# Minibinder design against a Pseudomonas type III secretion protein

The target was a type III secretion protein from an unclassified Pseudomonas, possibly a single domain of it.

Target sequence: MDAQLNQQCATLRAMSSAEAAQWLLREYPAASPASAVALQLIPHRSWQRSEQRLLAEHYLTLSFASARPYQAFCSIMPTRVLADWVAQRLPQSPRDRSLLAYLLLPTLKQNTRTERDAEAMERLAQALRDKAESDPEHTADE

Starting binder sequence: MYRQGDLTARAVLSPSGDSYTIIVTDARGNELTRKTDGAQTPEELRASQESLVDFYEETYLRR

In silico complex, binder last:
Amino acid sequence: MDAQLNQQCATLRAMSSAEAAQWLLREYPAASPASAVALQLIPHRSWQRSEQRLLAEHYLTLSFASARPYQAFCSIMPTRVLADWVAQRLPQSPRDRSLLAYLLLPTLKQNTRTERDAEAMERLAQALRDKAESDPEHTADE
Amino acid sequence: MYRQGDLTARAVLSPSGDSYTIIVTDARGNELTRKTDGAQTPEELRASQESLVDFYEETYLRR
């Protein structure tokens, strides 16, 4: 990690959870190209539950091209909490849901620790599969 | 640039240098998708390109 990122991690760790989240939102607004730096910083400290949700609401768009943003949020939130949060915000596009499933589910599985985690993850996986597989064959059944 | 089969993924750096837009095209040059990610190391950027190409090949083009 480069020297600037190291210094920013130290700055974030010196703040409260709430102060650190507001600092990220000011320095790396979610609508800016620089928001990717916030995603690199987020996994380097712990956050209280309200800030976990706040950061996800602003930064976790569910349309990423790689698993890195999903890994960052898996590292700061319990699997059950993240899975339920995502299930309420599924992308509308079947293609985007399929890409989300492709990138997020393996990471959630790696972080599943309890039966409740597994149940939440499986509910999310089923919801993503159902929407991604819109069913052209029902008109031709039996 | 990453190519597998008929698909090509290229990355275009934002003017600020903070992000990449990855554009996947087919062999005819048709754009299938574009996705923007934050600034990445060369290895991470290649992983994103491979990820999108593999996803499109496995999920949409093989059907």
């Amino acid at each position: 990690m480069d020297a600037q990122l190291n210094q920013q991690c130290a700055t974030l760790r010196a703040m409260s959870s709430a102060e650190a989240a507001q600092w990220l939102l000011r320095e790396y607004p979610a609508a800016s190209p620089a928001s990717a730096v916030a995603l690199q910083l987020i996994p380097h400290r712990s956050w209280q539950r309200s800030e976990q949700r706040l950061l996800a609401e602003h930064y976790l768009t569910l349309s990423f091209a790689s698993a890195r943003p999903y890994q960052a949020f898996c590292s700061i939130m319990p699997t059950r909490v993240l899975a339920d949060w995502v299930a309420q915000r599924l992308p509308q596009s079947p293609r985007d849901r399929s890409l989300l499933a492709y990138l997020l589910l393996p990471t959630l599985k790696q972080n599943t620790r309890t039966e409740r985690d597994a149940e939440a993850m499986e509910r999310l996986a089923q919801a993503l599969r159902d929407k991604a597989e819109s069913d052209p064959e029902h008109t031709a059944d039996e | 640039m990453y190519r597998q089969g008929d698909l090509t993924a290229r990355a275009v750096l934002s003017p600020s240098g903070d992000s990449y837009t990855i554009i996947v095209t087919d062999a005819r040059g048709n754009e299938l998708t574009r996705k923007t990610d934050g600034a990445q190391t060369p290895e991470e950027l290649r992983a994103s390109q491979e990820s999108l190409v593999d996803f499109y090949e496995e999920t949409y083009l093989r059907r």

All structures and outcomes here are computed predictions, and none has been tested experimentally.

## 1. Ser48Val

Ser48, in the binder's helix, had no assignable contacts because the starting design could not be placed reliably on the target. With Ser48Val, the binder was predicted to bind about as avidly as before. Its placement remained uncertain, and the starting sequence stayed the working design.

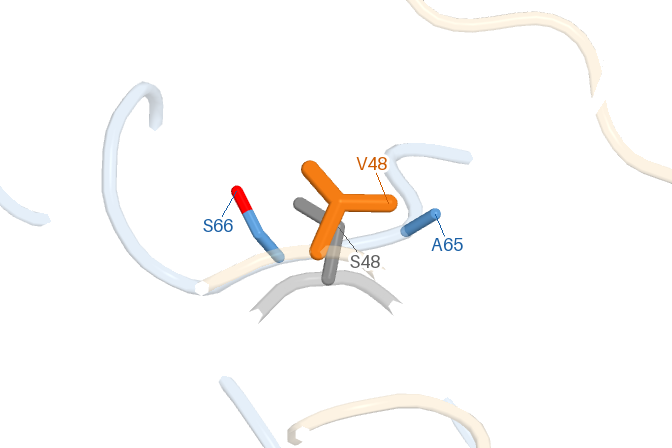
Ser48Val near target Ala65 and Ser66, with the old side chain gray, the new one orange and target residues blue. These views use one predicted model apiece and draw its polar contacts as dashes; the text counts only contacts that most of the models share.

## 2. Ser51Trp and Tyr56Leu

Neither of these helix residues had known contacts. Engineered into the working design, the two edits loosened predicted binding. With still no dependable model of the complex, the loss could not be explained, and both were dropped.

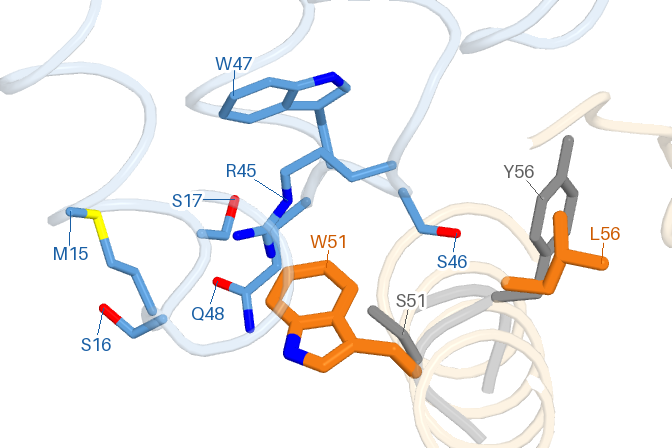
Ser51Trp and Tyr56Leu near target Met15 to Ser17 and Arg45 to Gln48, with the old binder laid onto the new pose.

## 3. Glu58Asp

Glu58, late in the helix, likewise had no defined partner. The outcome of shortening it to aspartate was a predicted gain in binding. The binder now took up a credible position, with Asp58 hydrogen bonding to and packing against target Tyr102. The shorter side chain probably held its carboxylate at a better distance from the tyrosine. This variant became the working design.

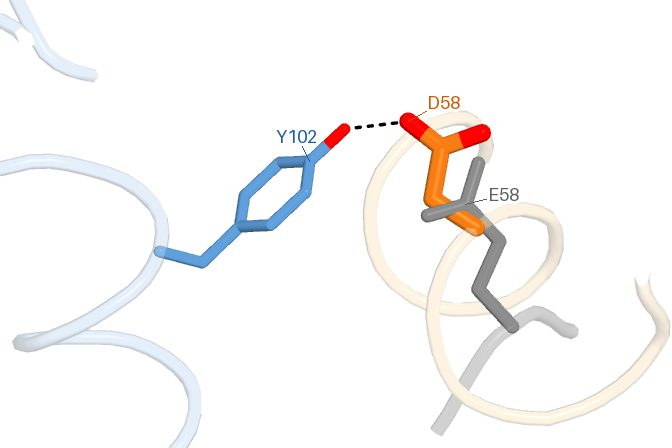
Glu58Asp beside target Tyr102.

## 4. Phe55Trp

Phe55, in the helix, rested against target Ser98, Leu99 and Tyr102. The binder with Phe55Trp was expected to bind far less avidly than the working design. It no longer had a reliable position, so no contacts could explain the loss, and the edit was set aside.

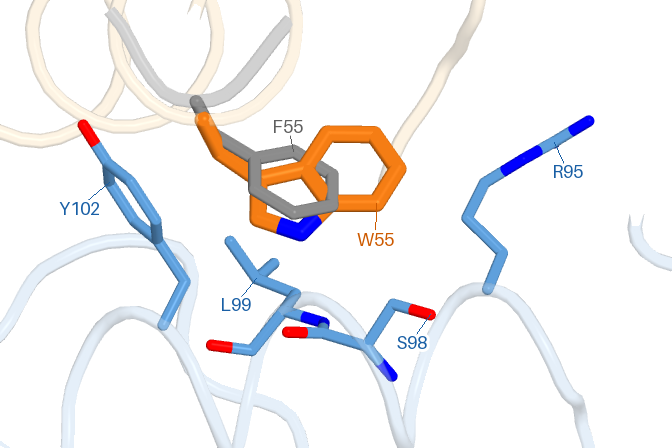
Phe55Trp with target Arg95, Ser98, Leu99 and Tyr102, the variant laid onto the earlier design's pose.

## 5. Gly38Tyr

Gly38, in a binder loop, made no lasting contact with the target. Replacing it with tyrosine roughly preserved predicted binding. Tyr38 packed on target Ser32 and Pro33, while binder Lys35 gained contact with target Ala65 and binder Gln40 with target Ala36. However, binder Asp37 and Ser48 both lost their hold on Ala65. Gains and losses seemed to cancel, and Gly38 stayed.

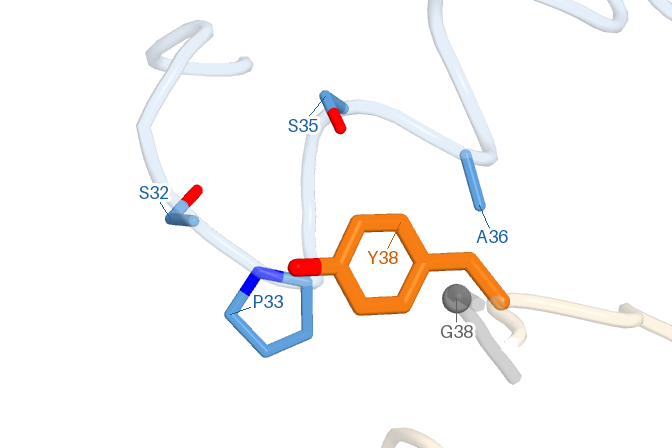
Gly38Tyr near target Ser32, Pro33, Ser35 and Ala36, with the old binder laid onto the new pose.

## 6. Asp18Val and Phe55Trp

Asp18, in a loop, lay against target Pro33, and Phe55 against target Ser98, Leu99 and Tyr102. The outcome of the paired edits was a large predicted gain in binding. Val18 still packed on Pro33. Trp55 kept the phenylalanine's partners, reached target Arg95 and hydrogen bonded to Ser98, although binder Leu52 left target Ala65.

Only Asp18Val separated this variant from variant 4. Valine plausibly suited the nonpolar proline ring better than a carboxylate did, steadying an arrangement in which the larger indole could be used. Val18 was never tested without Trp55, and both entered the working design.

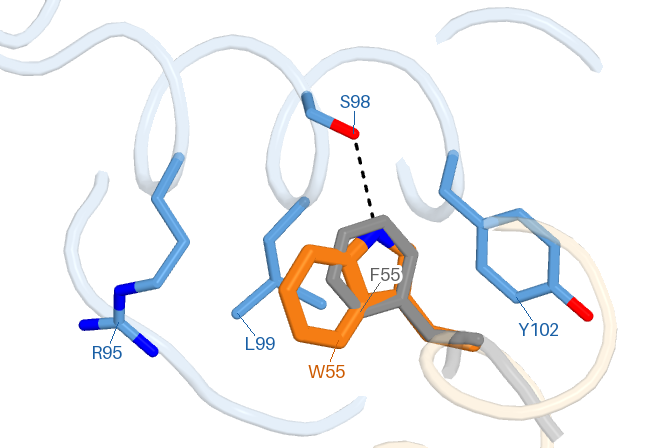
Phe55Trp among target Arg95, Ser98, Leu99 and Tyr102.

## 7. Arg34Glu

Arg34, in the binder's fourth strand, formed a backbone hydrogen bond with target Arg95. With Arg34Glu, the binder was predicted to bind far less avidly. The binder shifted, Glu34 had no stable partner, and binder Ser51 came off target Ser66. Since the original bond used the backbone, the charge reversal may have acted indirectly, by disturbing the strand's placement. Arg34 was retained.

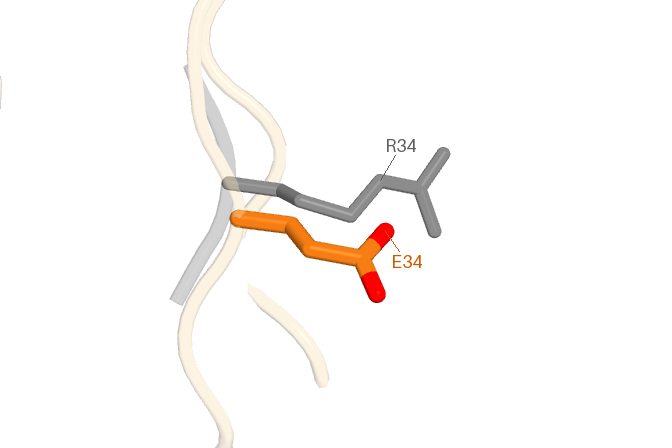
Arg34Glu, with no target residue close enough to be drawn.

## 8. Gly38Tyr

Gly38 still had no regular target partner. Engineered into the working design that now carried Val18 and Trp55, Gly38Tyr greatly loosened predicted binding. The ring only grazed target Thr61 and Phe64, and binder Ser51 lost its packing on target Ser66. Unlike in variant 5, the tyrosine apparently found no surface to offset the disturbance it caused. It was not kept.

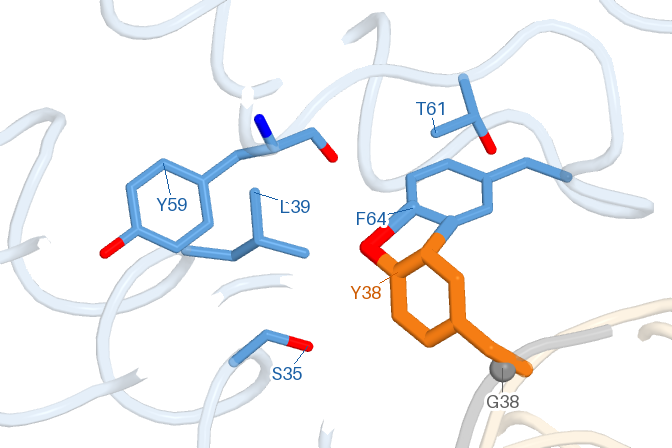
Gly38Tyr near target Ser35, Leu39, Tyr59, Thr61 and Phe64.

## 9. Thr36Ile and Tyr56Glu

Thr36, in the fourth strand, just brushed target Ser63, while Tyr56 in the helix had no consistent contact. The outcome of the two edits was a large predicted loss of binding. The complex could no longer be modelled with confidence, and neither edit could be singled out. The working design was unchanged.

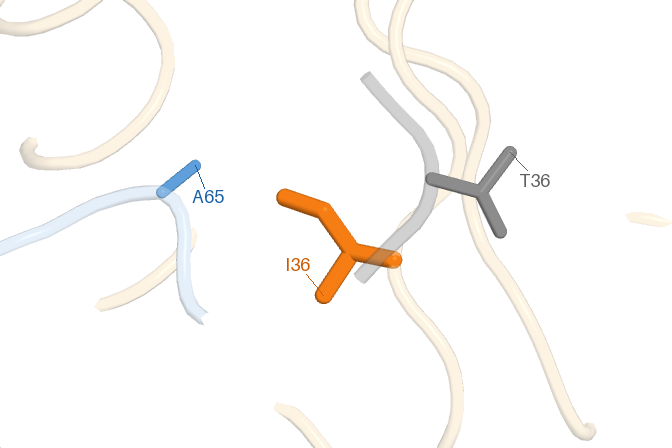
Thr36Ile near target Ala65, the variant laid onto the earlier design's pose.

## 10. Lys35His

Lys35, in the fourth strand, packed on target Ser63 and Leu99 and formed a salt bridge with target Asp96, but also sat near the like charge of target Arg95. The binder with Lys35His was expected to bind more avidly than the working design. His35 hydrogen bonded to Arg95 and the Ser63 backbone, and packed on target Ala65 and Leu99. A mostly neutral ring that can both donate and accept hydrogen bonds probably relieved the repulsion, outweighing the lost salt bridge. His35 was carried forward.

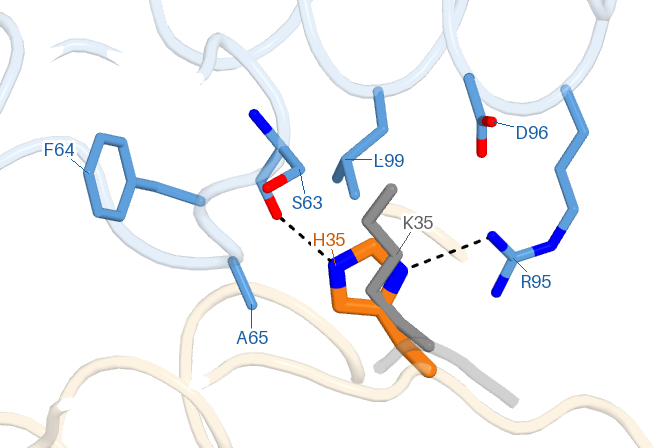
Lys35His among target Ser63, Phe64, Ala65, Arg95, Asp96 and Leu99.

## 11. His35Lys and Ser48Val

His35 linked target Ser63 and Arg95 while packing on Ala65 and Leu99, and binder Ser48 also lay on Ala65. Together, the edits sharply loosened predicted binding. Lys35 regained the salt bridge to target Asp96 and kept Leu99, but lacked both histidine hydrogen bonds. Val48 stayed on Ala65.

The binder shifted, bringing its Asp37 against Ala65, while its Ala39 left target Pro33 and its Glu44 left target Ser66 and Arg68. Given variant 10, losing histidine likely contributed, though valine's share was unknown. Neither edit was adopted.

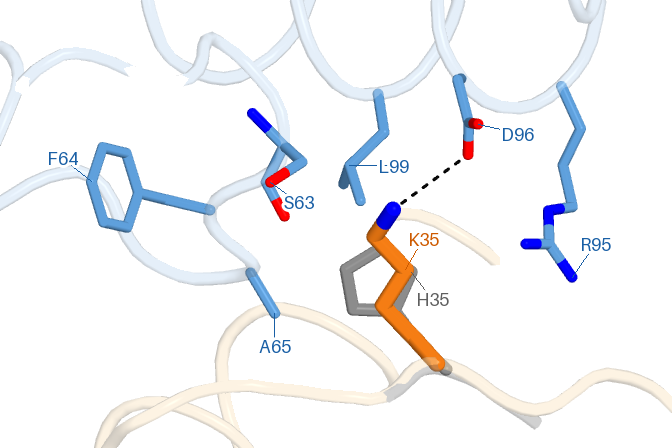
His35Lys among target Ser63, Phe64, Ala65, Arg95, Asp96 and Leu99.

## 12. Thr36Ile and Gly38Tyr

Neither Thr36 nor Gly38 steadily touched the target at this stage. The outcome of enlarging both was a predicted loss of binding. Neither new side chain found a partner, and the binder moved. Its His35, Gln40 and Leu52 gained packing on target Arg95, Ala36 and Ala65 respectively, but its Ala39 left target Pro33 and its Glu44 lost the hydrogen bond to target Ser66. The added bulk may have displaced more useful contacts than it created, and both edits were discarded.

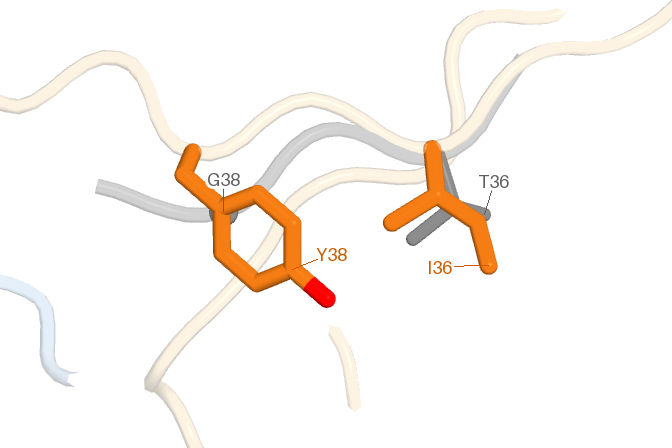
Thr36Ile and Gly38Tyr, with no target residue close enough to be drawn.

## 13. Tyr56Glu

Tyr56 had no persistent contact with the target. With Tyr56Glu alone, the binder was predicted to bind less avidly. Glu56 had no partner either, but the binder shifted and its His35 lost the hydrogen bond to target Arg95. The tyrosine may have supported the binder's own fold, an idea consistent with variants 2 and 9. Tyr56 stayed.

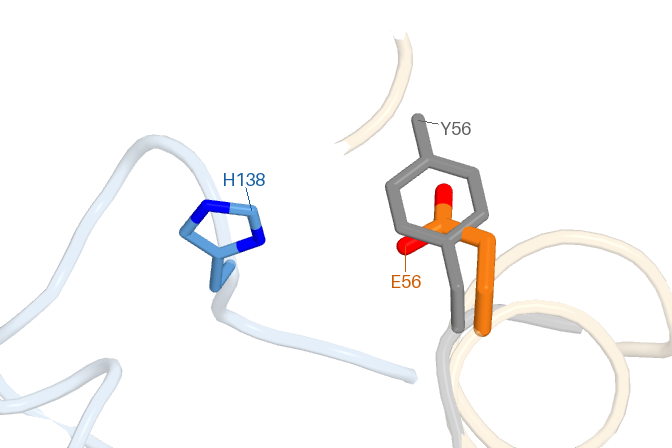
Tyr56Glu with target His138.

## 14. Ala39Asp and Ser51Asp

Ala39, in a loop, packed on target Pro33, and Ser51 in the helix lightly touched target Ala65, Ser66, Ala67, Tyr102 and Leu103. Engineered into the working design, the two aspartates greatly loosened predicted binding. Asp39 stayed on Pro33, and Asp51 packed on Ser66 and Leu103 and hydrogen bonded to the Ala67 backbone. Binder Glu44 lost its bond to Ser66. Shielding charges from water against largely nonpolar surfaces may have cost more than the new contacts returned. The edits were not tested separately, and neither was kept.

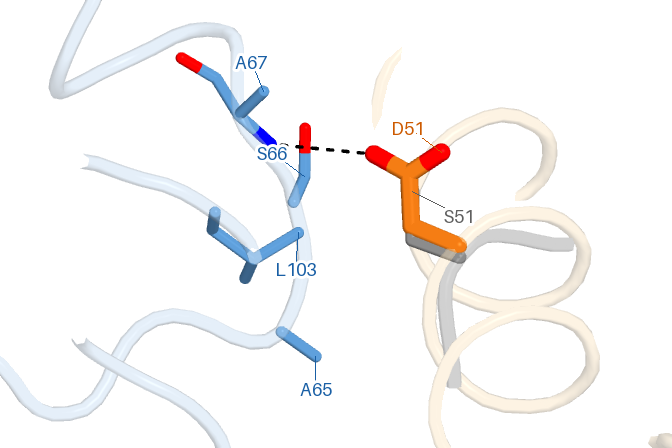
Ser51Asp among target Ala65, Ser66, Ala67 and Leu103.

## 15. Asp58Glu

Asp58 packed against target Tyr102 and hydrogen bonded to it. The outcome of restoring glutamate was a predicted loss of binding. Glu58 kept the packing without the hydrogen bond, and binder Ala39 came off target Pro33. As variant 3 suggested, the extra methylene probably misplaced the carboxylate. Asp58 remained.

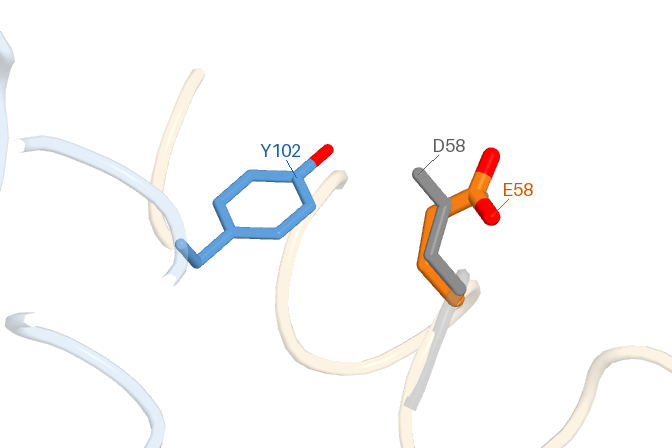
Asp58Glu beside target Tyr102.

## 16. Thr33Asp and Ser51Tyr

Thr33, in the fourth strand, hydrogen bonded to target Arg95, while Ser51 skimmed target Ala65 to Ala67, Tyr102 and Leu103. The binder with both edits was expected to bind far less avidly. No trustworthy placement emerged. Tyrosine may have been too large for the space around position 51, but Thr33Asp could equally have been responsible. Both were dropped.

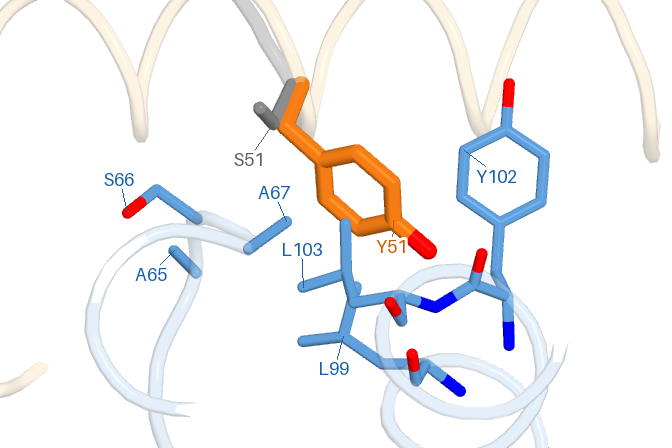
Ser51Tyr with target Ala65, Ser66, Ala67, Leu99, Tyr102 and Leu103, the variant laid onto the earlier design's pose.

## 17. Arg62Asp

Arg62, in the binder's C-terminal tail, made no steady target contact. The Arg62Asp edit left predicted binding essentially intact. Asp62 was similarly unengaged, suggesting that charge mattered little there. The working design kept Arg62.

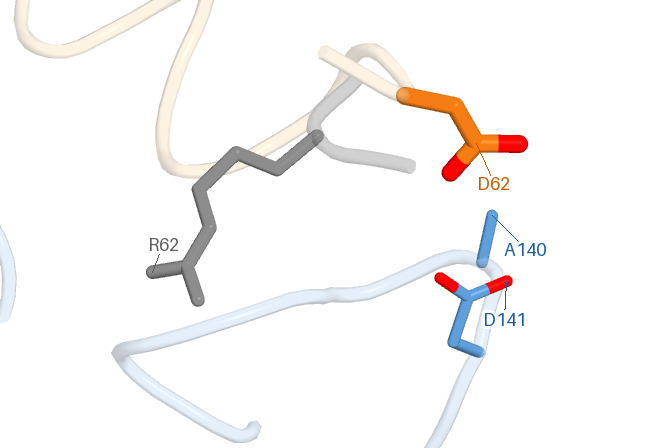
Arg62Asp with target Ala140 and Asp141.

## The resulting design

Variant 10 was the best overall, carrying Asp18Val, Lys35His, Phe55Trp and Glu58Asp. It had a confidently modelled interface and was predicted to bind far better than the starting design.

Final binder sequence: MYRQGDLTARAVLSPSGVSYTIIVTDARGNELTRHTDGAQTPEELRASQESLVDWYEDTYLRR

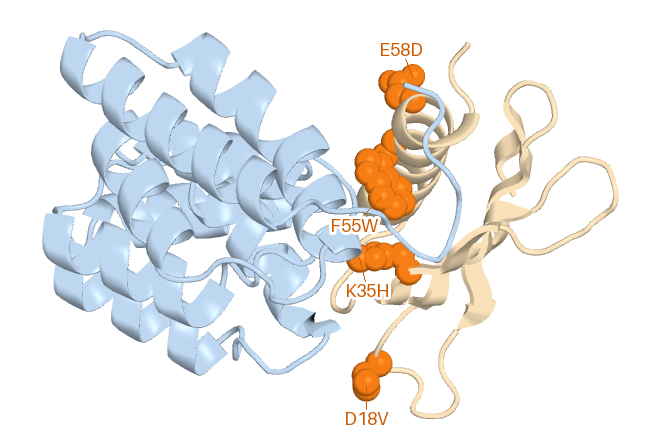
The final complex, with the target pale blue, the binder pale orange and side chains that differ from the start as orange spheres.

## What the predictions favored

Along the target helix bearing Arg95, Ser98, Leu99 and Tyr102, the predictions favored a broad aromatic at binder position 55, with tryptophan succeeding only alongside Val18. Binder Leu52 covered Leu99, and Asp54 and Asp58 engaged Tyr102, with the shorter acid preferred at 58.

Between target Arg95 and the Ser63 to Ser66 loop, they favored histidine over lysine at binder position 35. Binder Thr33 and the Arg34 backbone also bonded to Arg95, while Asp37, Glu44 and Ser48 held the target stretch from Phe64 to Arg68. Target Pro33 was best served by small nonpolar side chains, binder Val18 and Ala39.

The predictions argued against glutamate at binder positions 34 and 56, and against tyrosine at 38 once Val18 and Trp55 were present. Bulk or charge at 51, isoleucine at 36 and aspartate at 33 or 39 also fared poorly, though each was tested only with another edit.